# A helical minibinder against single-stranded DNA-binding protein

## The starting design

The starting design was a helical minibinder of 89 residues, modelled lying across a face of single-stranded DNA-binding protein made largely of strands.

Target sequence: MGLFHRGDAMLNKVILVGNLTADPEVKATPKGTYVANIGLATNTYMGKDEEGKAKQETEFHRLVAFGKLAEFAGQFLQKGRAVYAEGRLRTSSWEDTAGLKRSRTEVVLEDLKFVGAKPHETAA

Starting binder sequence: SEEEELREAYDELTAIEDEMAKILKKFRKALKKGDRKEMKKLLKELREDYKEHKEIAEENFGDAAEFFFPGEDMLEDAEEAFEEWEKSQ

In silico complex, binder last:
Amino acid sequence: MGLFHRGDAMLNKVILVGNLTADPEVKATPKGTYVANIGLATNTYMGKDEEGKAKQETEFHRLVAFGKLAEFAGQFLQKGRAVYAEGRLRTSSWEDTAGLKRSRTEVVLEDLKFVGAKPHETAA
Amino acid sequence: SEEEELREAYDELTAIEDEMAKILKKFRKALKKGDRKEMKKLLKELREDYKEHKEIAEENFGDAAEFFFPGEDMLEDAEEAFEEWEKSQ
């Protein structure tokens, strides 16, 4: 609440490199542009097991794209595609009347780009 | 731009959802106390916020609104809890 008076201390930035968990879901809006819902998986190195094999944990992210980023996602991305994603966090949370906590965190995208080889190129 | 309008609508909708969550928290307290008058007051406030939320979501996102916005679930939960409470009186 009082953070707006600390100069440029208010930063909300997420940067992710990961793989799409499914094809993007894209819908047109009444205002003549697009919105996309995108699932992304990222892996974190957690050391090695006794056999020397890399141990990883996977985190899943919900990304939201508006406008040209949504069009890009719909035209060029698919399940498994590696991407660089950048945006800000938004969390919606509430408790229902039984006390069960519910929440949804999304990354509102500001940039979205290919990383690495395109899947259709490697499959051809 | 149209993209900026969508981002502004998204921000406005999330702000309304935050207010609805606060109302629901107060409603849960009123439910535990059995305070019928307070429950009815809070349901009216929740319905008003839901109506505003729905109008903005439909205008800016149309069918895509289903991607983002849990406002109907919040209202439905509160209304169902009130109905169950009334049946137990």

The binder's first helix ran along the target, with L6 and Y10 against target F66 and, farther on, A21 and L24 against target W94. Binder F61, F67 and F68 gathered around target V35, while the fourth helix reached target W94 and T97. Salt bridges joined binder E5, R28 and E66 to target K31, E95 and K27, respectively.

All structures and binding outcomes here were computed, with no experimental measurement behind them. Each mutant carried one substitution and was compared with the parent, meaning the best design up to that point.

## E80A

With E80A applied to the binder, predicted binding stayed flat. Neither the glutamate nor the alanine, in the fourth helix, made steady contact with the target, so there was little to lose. The parent was kept.

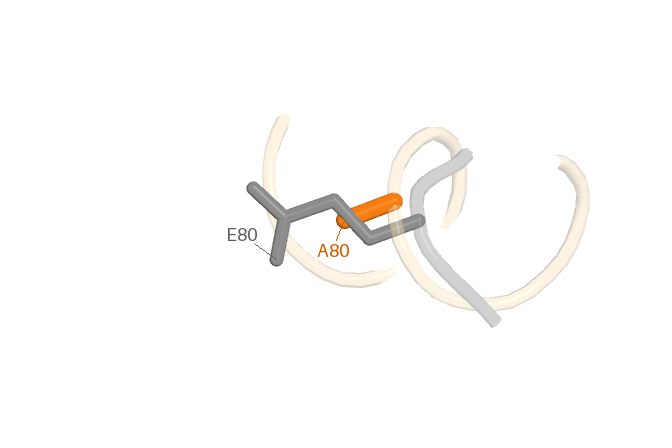
Binder E80A, with no target residue close enough to draw; close-ups show the old side chain in gray, the new one in orange and target residues in blue. These views use one predicted model apiece and draw its polar contacts as dashes; a bond that most other predictions lack is treated as absent in the text.

## D11S

In the D11S mutant, predicted recognition of the target was intact. This first-helix position had no lasting partner as either aspartate or serine, suggesting that its charge mattered little in this parent. Aspartate stayed.

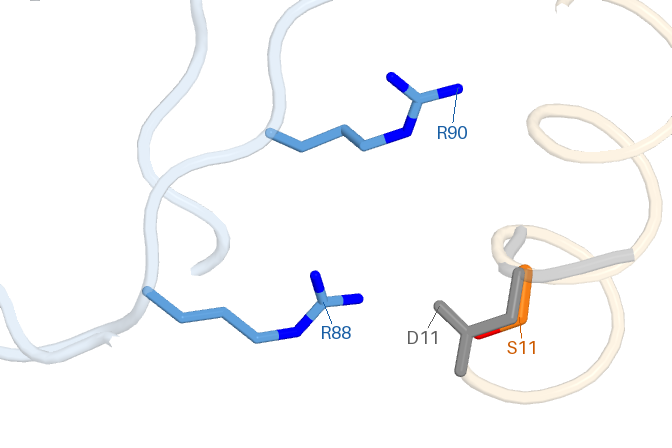
Binder D11S with target R88 and R90.

## N60D

N60D was tried, and modelled binding held steady. The asparagine, in the second helix, had hydrogen-bonded to target K31, whereas the aspartate only grazed target T29, P30 and K31. Placing an acid near a lysine did not produce a salt bridge, and the substitution was set aside.

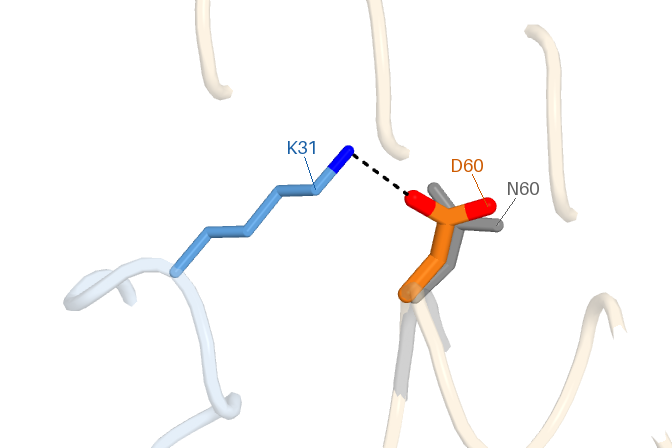
Binder N60D with target K31.

## A81S

Here A81S left predicted binding level. The fourth-helix alanine had rested against target T97, and serine preserved that contact while adding a hydrogen bond. Such a bond may only repay the cost of taking both groups away from water. Alanine was retained.

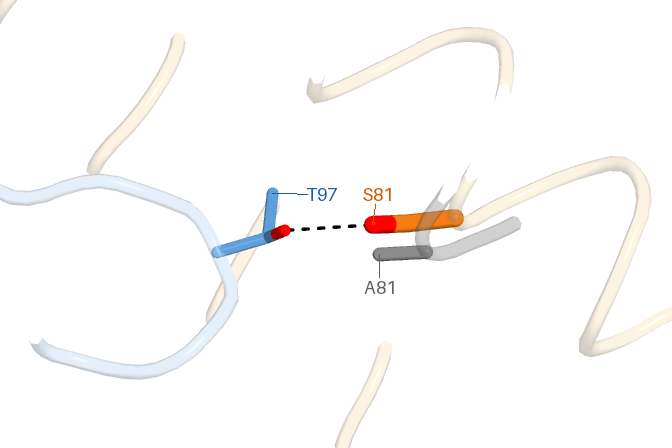
Binder A81S with target T97.

## F67T

F67T seemed inconsequential for predicted binding. The third-helix phenylalanine had covered target E25, K27, V35, A36 and N37; threonine merely brushed E25, K27 and N37. Binder E66 also lost its salt bridge to target K27. However, binder F68 picked up target A36 and N37, so a neighboring ring may have compensated. The parent was unchanged.

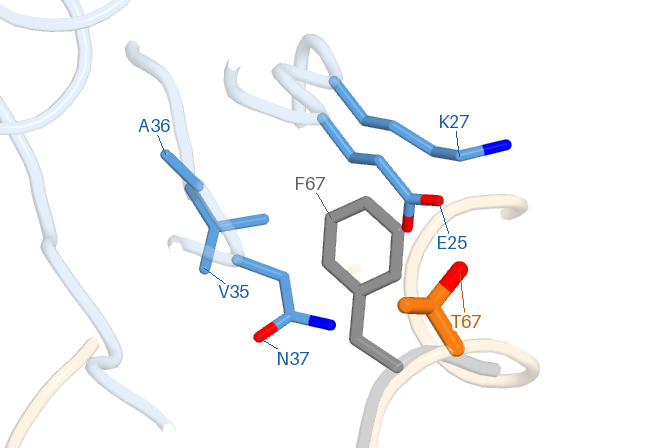
Binder F67T with target E25, K27, V35, A36 and N37.

## Y10M

Y10M likely made the binder neither tighter nor looser, by prediction. Methionine filled the same first-helix spot against target F66, R90 and V108 but gave up the tyrosine's hydrogen bond to target E106. Nonpolar bulk therefore appeared sufficient here. Tyrosine remained.

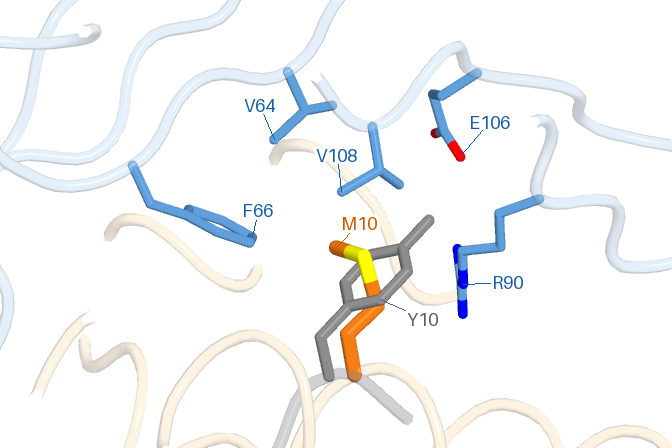
Binder Y10M with target V64, F66, R90, E106 and V108.

## E3D

When E3D was applied, computed binding went neither up nor down. Near the binder's N-terminus, glutamate had leaned on target F66. The shorter aspartate instead met target G67 and hydrogen-bonded to the backbone of target K68, an apparently even trade that was not adopted.

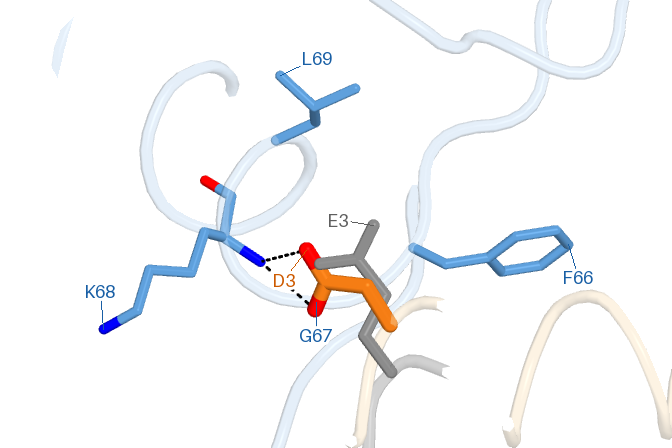
Binder E3D with target F66, G67, K68 and L69.

## E17M

The E17M mutant was predicted to recognize the target about as well as the parent. Midway along the first helix, a hydrogen bond to target S92 gave way to a glancing methionine contact. That bond seemed dispensable, though glutamate was kept.

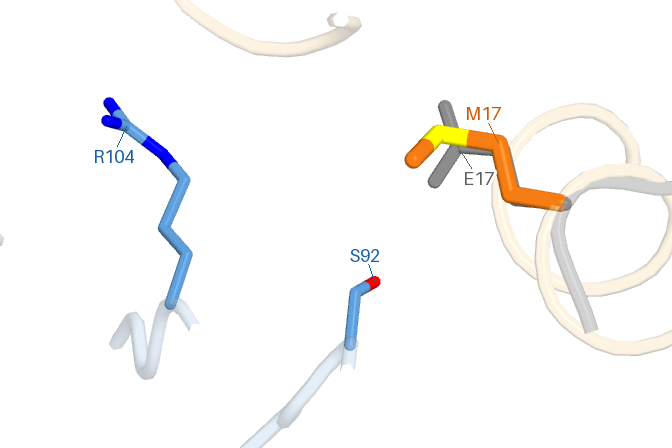
Binder E17M with target S92 and R104.

## R7K

On trying R7K, binding held steady in the model. Like the first-helix arginine, lysine lay against target F66 and hydrogen-bonded to the backbone of target L109. Both offer a long aliphatic stem with a donor at the tip, which probably made them interchangeable. Arginine stayed.

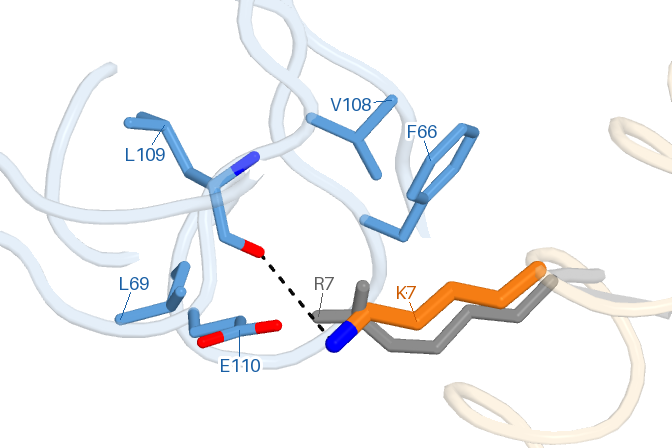
Binder R7K with target F66, L69, V108, L109 and E110.

## L24V

Here L24V kept predicted binding steady. Leucine, late in the first helix, had touched target W94, while the shorter valine touched target D96. Binder A21 and M74 still met the tryptophan, perhaps cushioning the loss. The substitution was dropped.

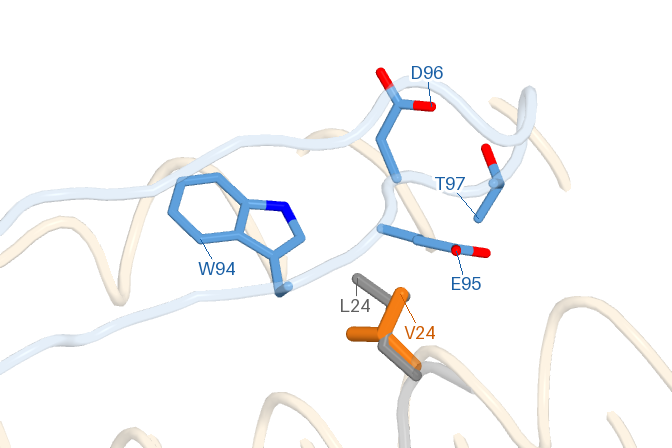
Binder L24V with target W94, E95, D96 and T97.

## F68L

F68L appeared to make no difference to predicted binding. From the loop after the third helix, leucine maintained the phenylalanine's contacts with target V35 and V64, although the backbone hydrogen bond to target R104 disappeared. This nonpolar patch did not seem to require a ring. The parent stood.

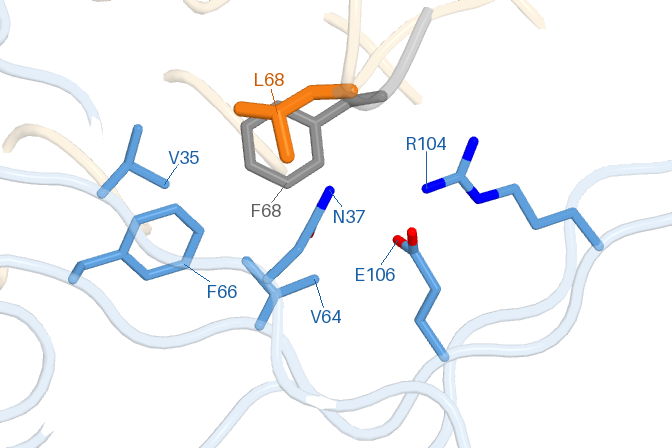
Binder F68L with target V35, N37, V64, F66, R104 and E106.

## D73I

D73I likely made a tighter binder than the parent, according to the prediction. The fourth-helix aspartate had no steady target contact, and isoleucine only skimmed target W94, but the surroundings shifted. Binder F69 replaced binder P70 against W94, binder F68 reached target F66, and binder A64 met target V35. Binder D77 also stopped pressing against the like-charged target D96.

Exchanging a charge for a hydrocarbon may have helped this region settle around the tryptophan; the faint direct contact hardly explained the gain alone. D73I was carried forward in the new parent.

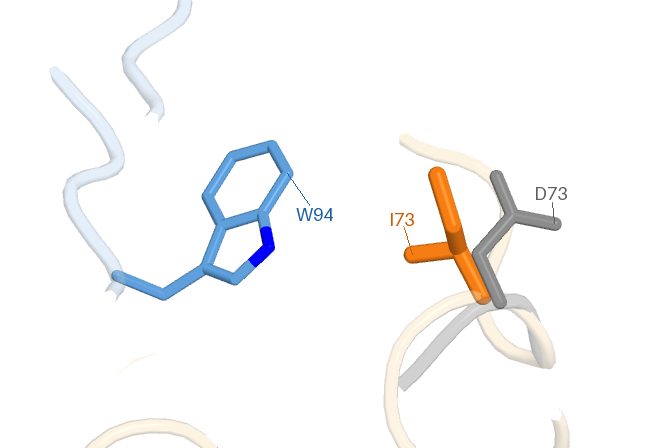
Binder D73I with target W94.

## F67Y

With F67Y applied to this parent, predicted binding went down. Phenylalanine had spread across target E25, V26, K27, V35, A36 and N37. Tyrosine retained only K27 from that patch, along with a backbone hydrogen bond to target R104. Binder A64 lost target V35, and binder E66 lost target K27.

Threonine had been tolerated in the earlier parent despite also shedding contacts, so lost coverage was not a full explanation. Possibly a hydroxyl at the end of a rigid ring was hard to accommodate. Phenylalanine was kept.

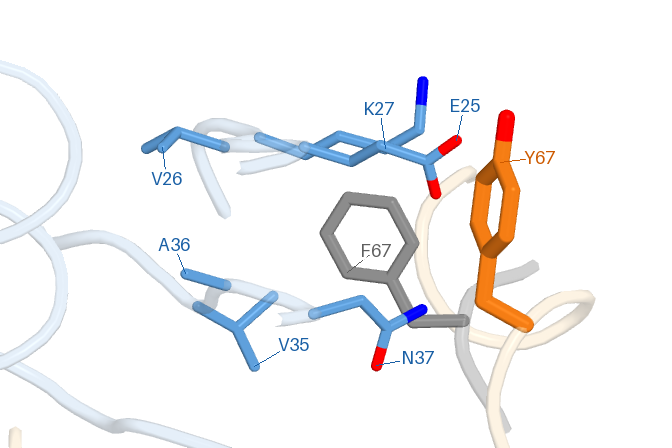
Binder F67Y with target E25, V26, K27, V35, A36 and N37.

## A64E

In the A64E mutant, predicted recognition was poorer. The third-helix alanine had sat against target V35. Glutamate formed a salt bridge with target K27 instead, but binder E66 lost its own bridge to that lysine, and binder E17 lost its hydrogen bond to target S92. The new acid thus seemed to take over an existing partner at the cost of a close nonpolar fit. Alanine remained.

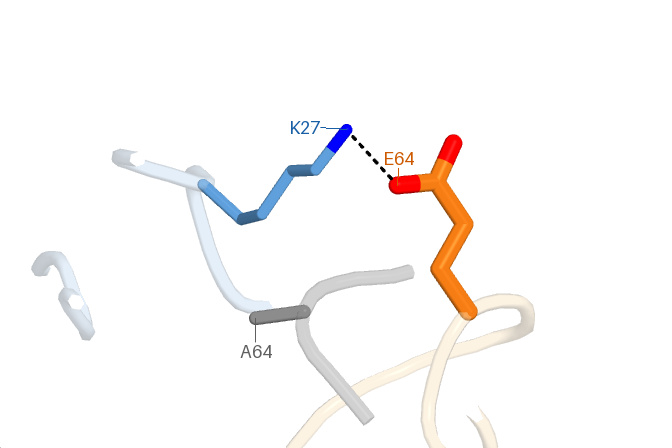
Binder A64E with target K27, the old binder overlaid on the new pose.

## A81E

A81E was tried, and modelled binding dropped. Like serine earlier, glutamate touched and hydrogen-bonded to target T97. This time, however, binder F27 lost T97, binder R28 exchanged its salt bridge with target E95 for a backbone hydrogen bond, and binder E17 let go of target S92. Since serine had been tolerated, the glutamate's length or charge was the probable difficulty. It was not kept.

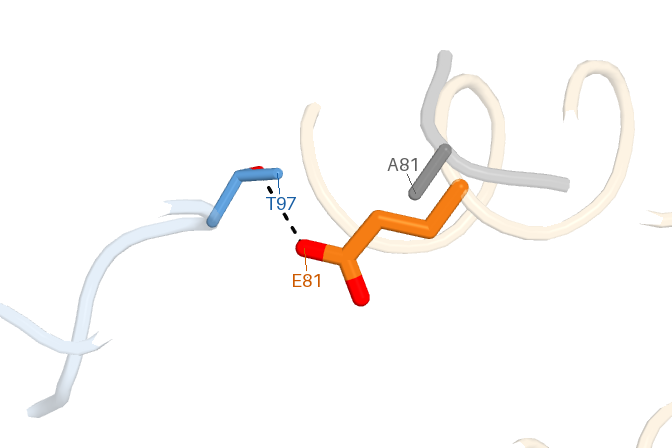
Binder A81E with target T97.

## E2V

Here E2V left computed binding about where it was. At the start of the first helix, valine settled against target K31 and T33, which glutamate had only grazed. Meanwhile binder L6 lost target T29 and binder A64 lost target V35, possibly cancelling any benefit. The parent was retained.

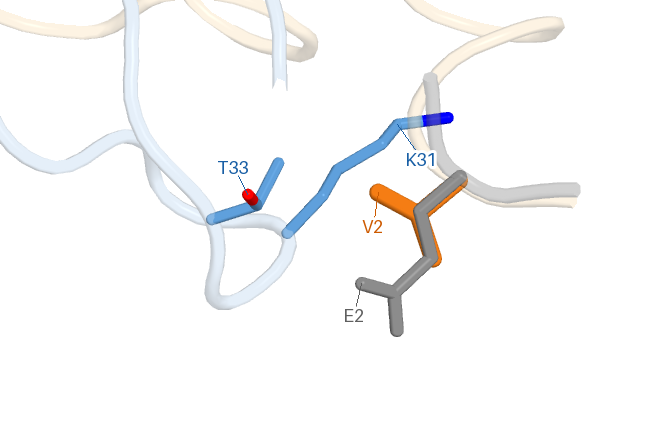
Binder E2V with target K31 and T33.

## P70V

Placed in the parent, P70V seemed favorable to predicted binding. Proline, early in the fourth helix, had had no steady target contact since D73I. Valine nestled against target S92, W94 and R104. Its branched side chain plausibly suited the tryptophan ring and the arginine's aliphatic stem, and removing proline may also have freed the backbone.

The gain came even though binder F67 lost target V26 and its backbone bond to target R104, and binder F68 lost target V64. P70V joined D73I in the new parent.

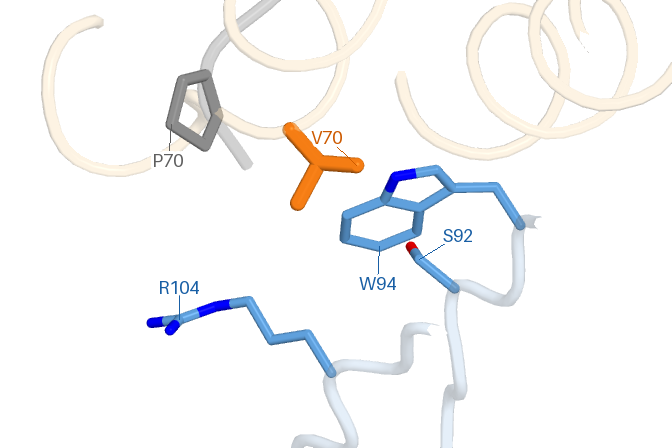
Binder P70V with target S92, W94 and R104.

## E5R

E5R was expected to bind neither more tightly nor more loosely than the parent. It replaced a first-helix salt bridge to target K31 with two positive charges close together. The contacts did not explain this tolerance, although water can screen such pairs at the rim of an interface. Glutamate stayed.

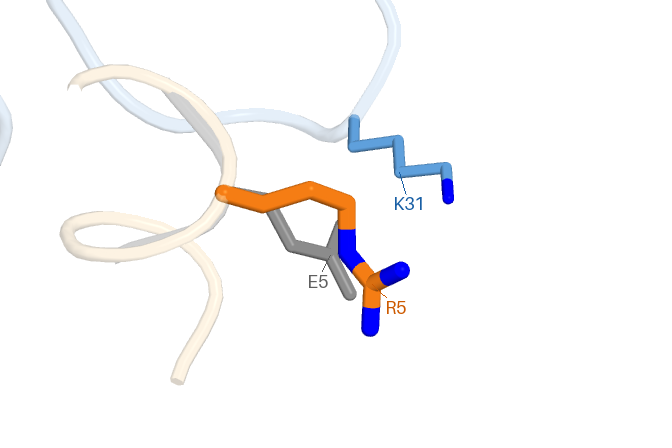
Binder E5R with target K31.

## The final design

The best design carried D73I and P70V, and its predicted binding was far better than that of the start.

Final binder sequence: SEEEELREAYDELTAIEDEMAKILKKFRKALKKGDRKEMKKLLKELREDYKEHKEIAEENFGDAAEFFFVGEIMLEDAEEAFEEWEKSQ

Its interface was modelled with confidence. It included salt bridges from binder D11 to target R88 and from binder D18 to target R90, along with hydrogen bonding from binder T14 to R90. No mutant isolated the value of these contacts in the final design.

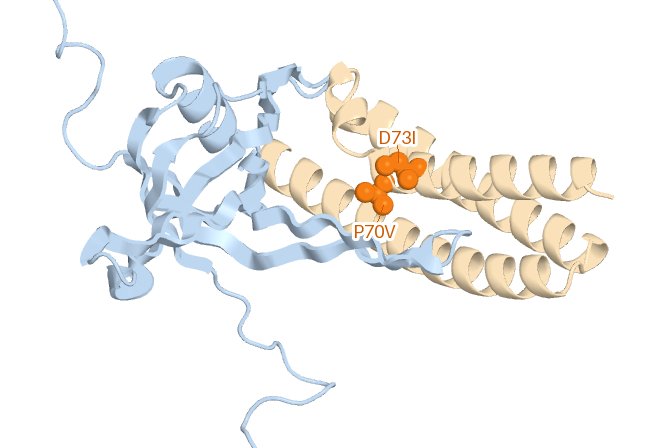
The final complex, with the target in pale blue, the binder in pale orange and side chains that differ from the start as orange spheres.

## What this target wants from a binder

The predictions favored nonpolar side chains near target W94. Both gains came there, with binder V70 spanning target S92, W94 and R104 and binder I73 probably acting indirectly. Binder A21 and M74 completed that patch.

Around target F66 and V35, binder L6, Y10, F61 and F67 supplied most of the nonpolar cover, and binder position 7 accepted either long basic side chain. In the starting design, methionine served at binder position 10, threonine at 67 and leucine at 68, so no one of those rings appeared essential.

The predictions also favored small residues at close approaches: alanine at binder position 64 beside target V35, and alanine or serine at 81 beside target T97. They argued against glutamate at either position and against tyrosine at 67. Adding a hydrogen bond or salt bridge never improved predicted binding by itself, and all three unfavorable substitutions broke an existing salt bridge amid wider losses, so a new polar contact was best judged together with what it displaced.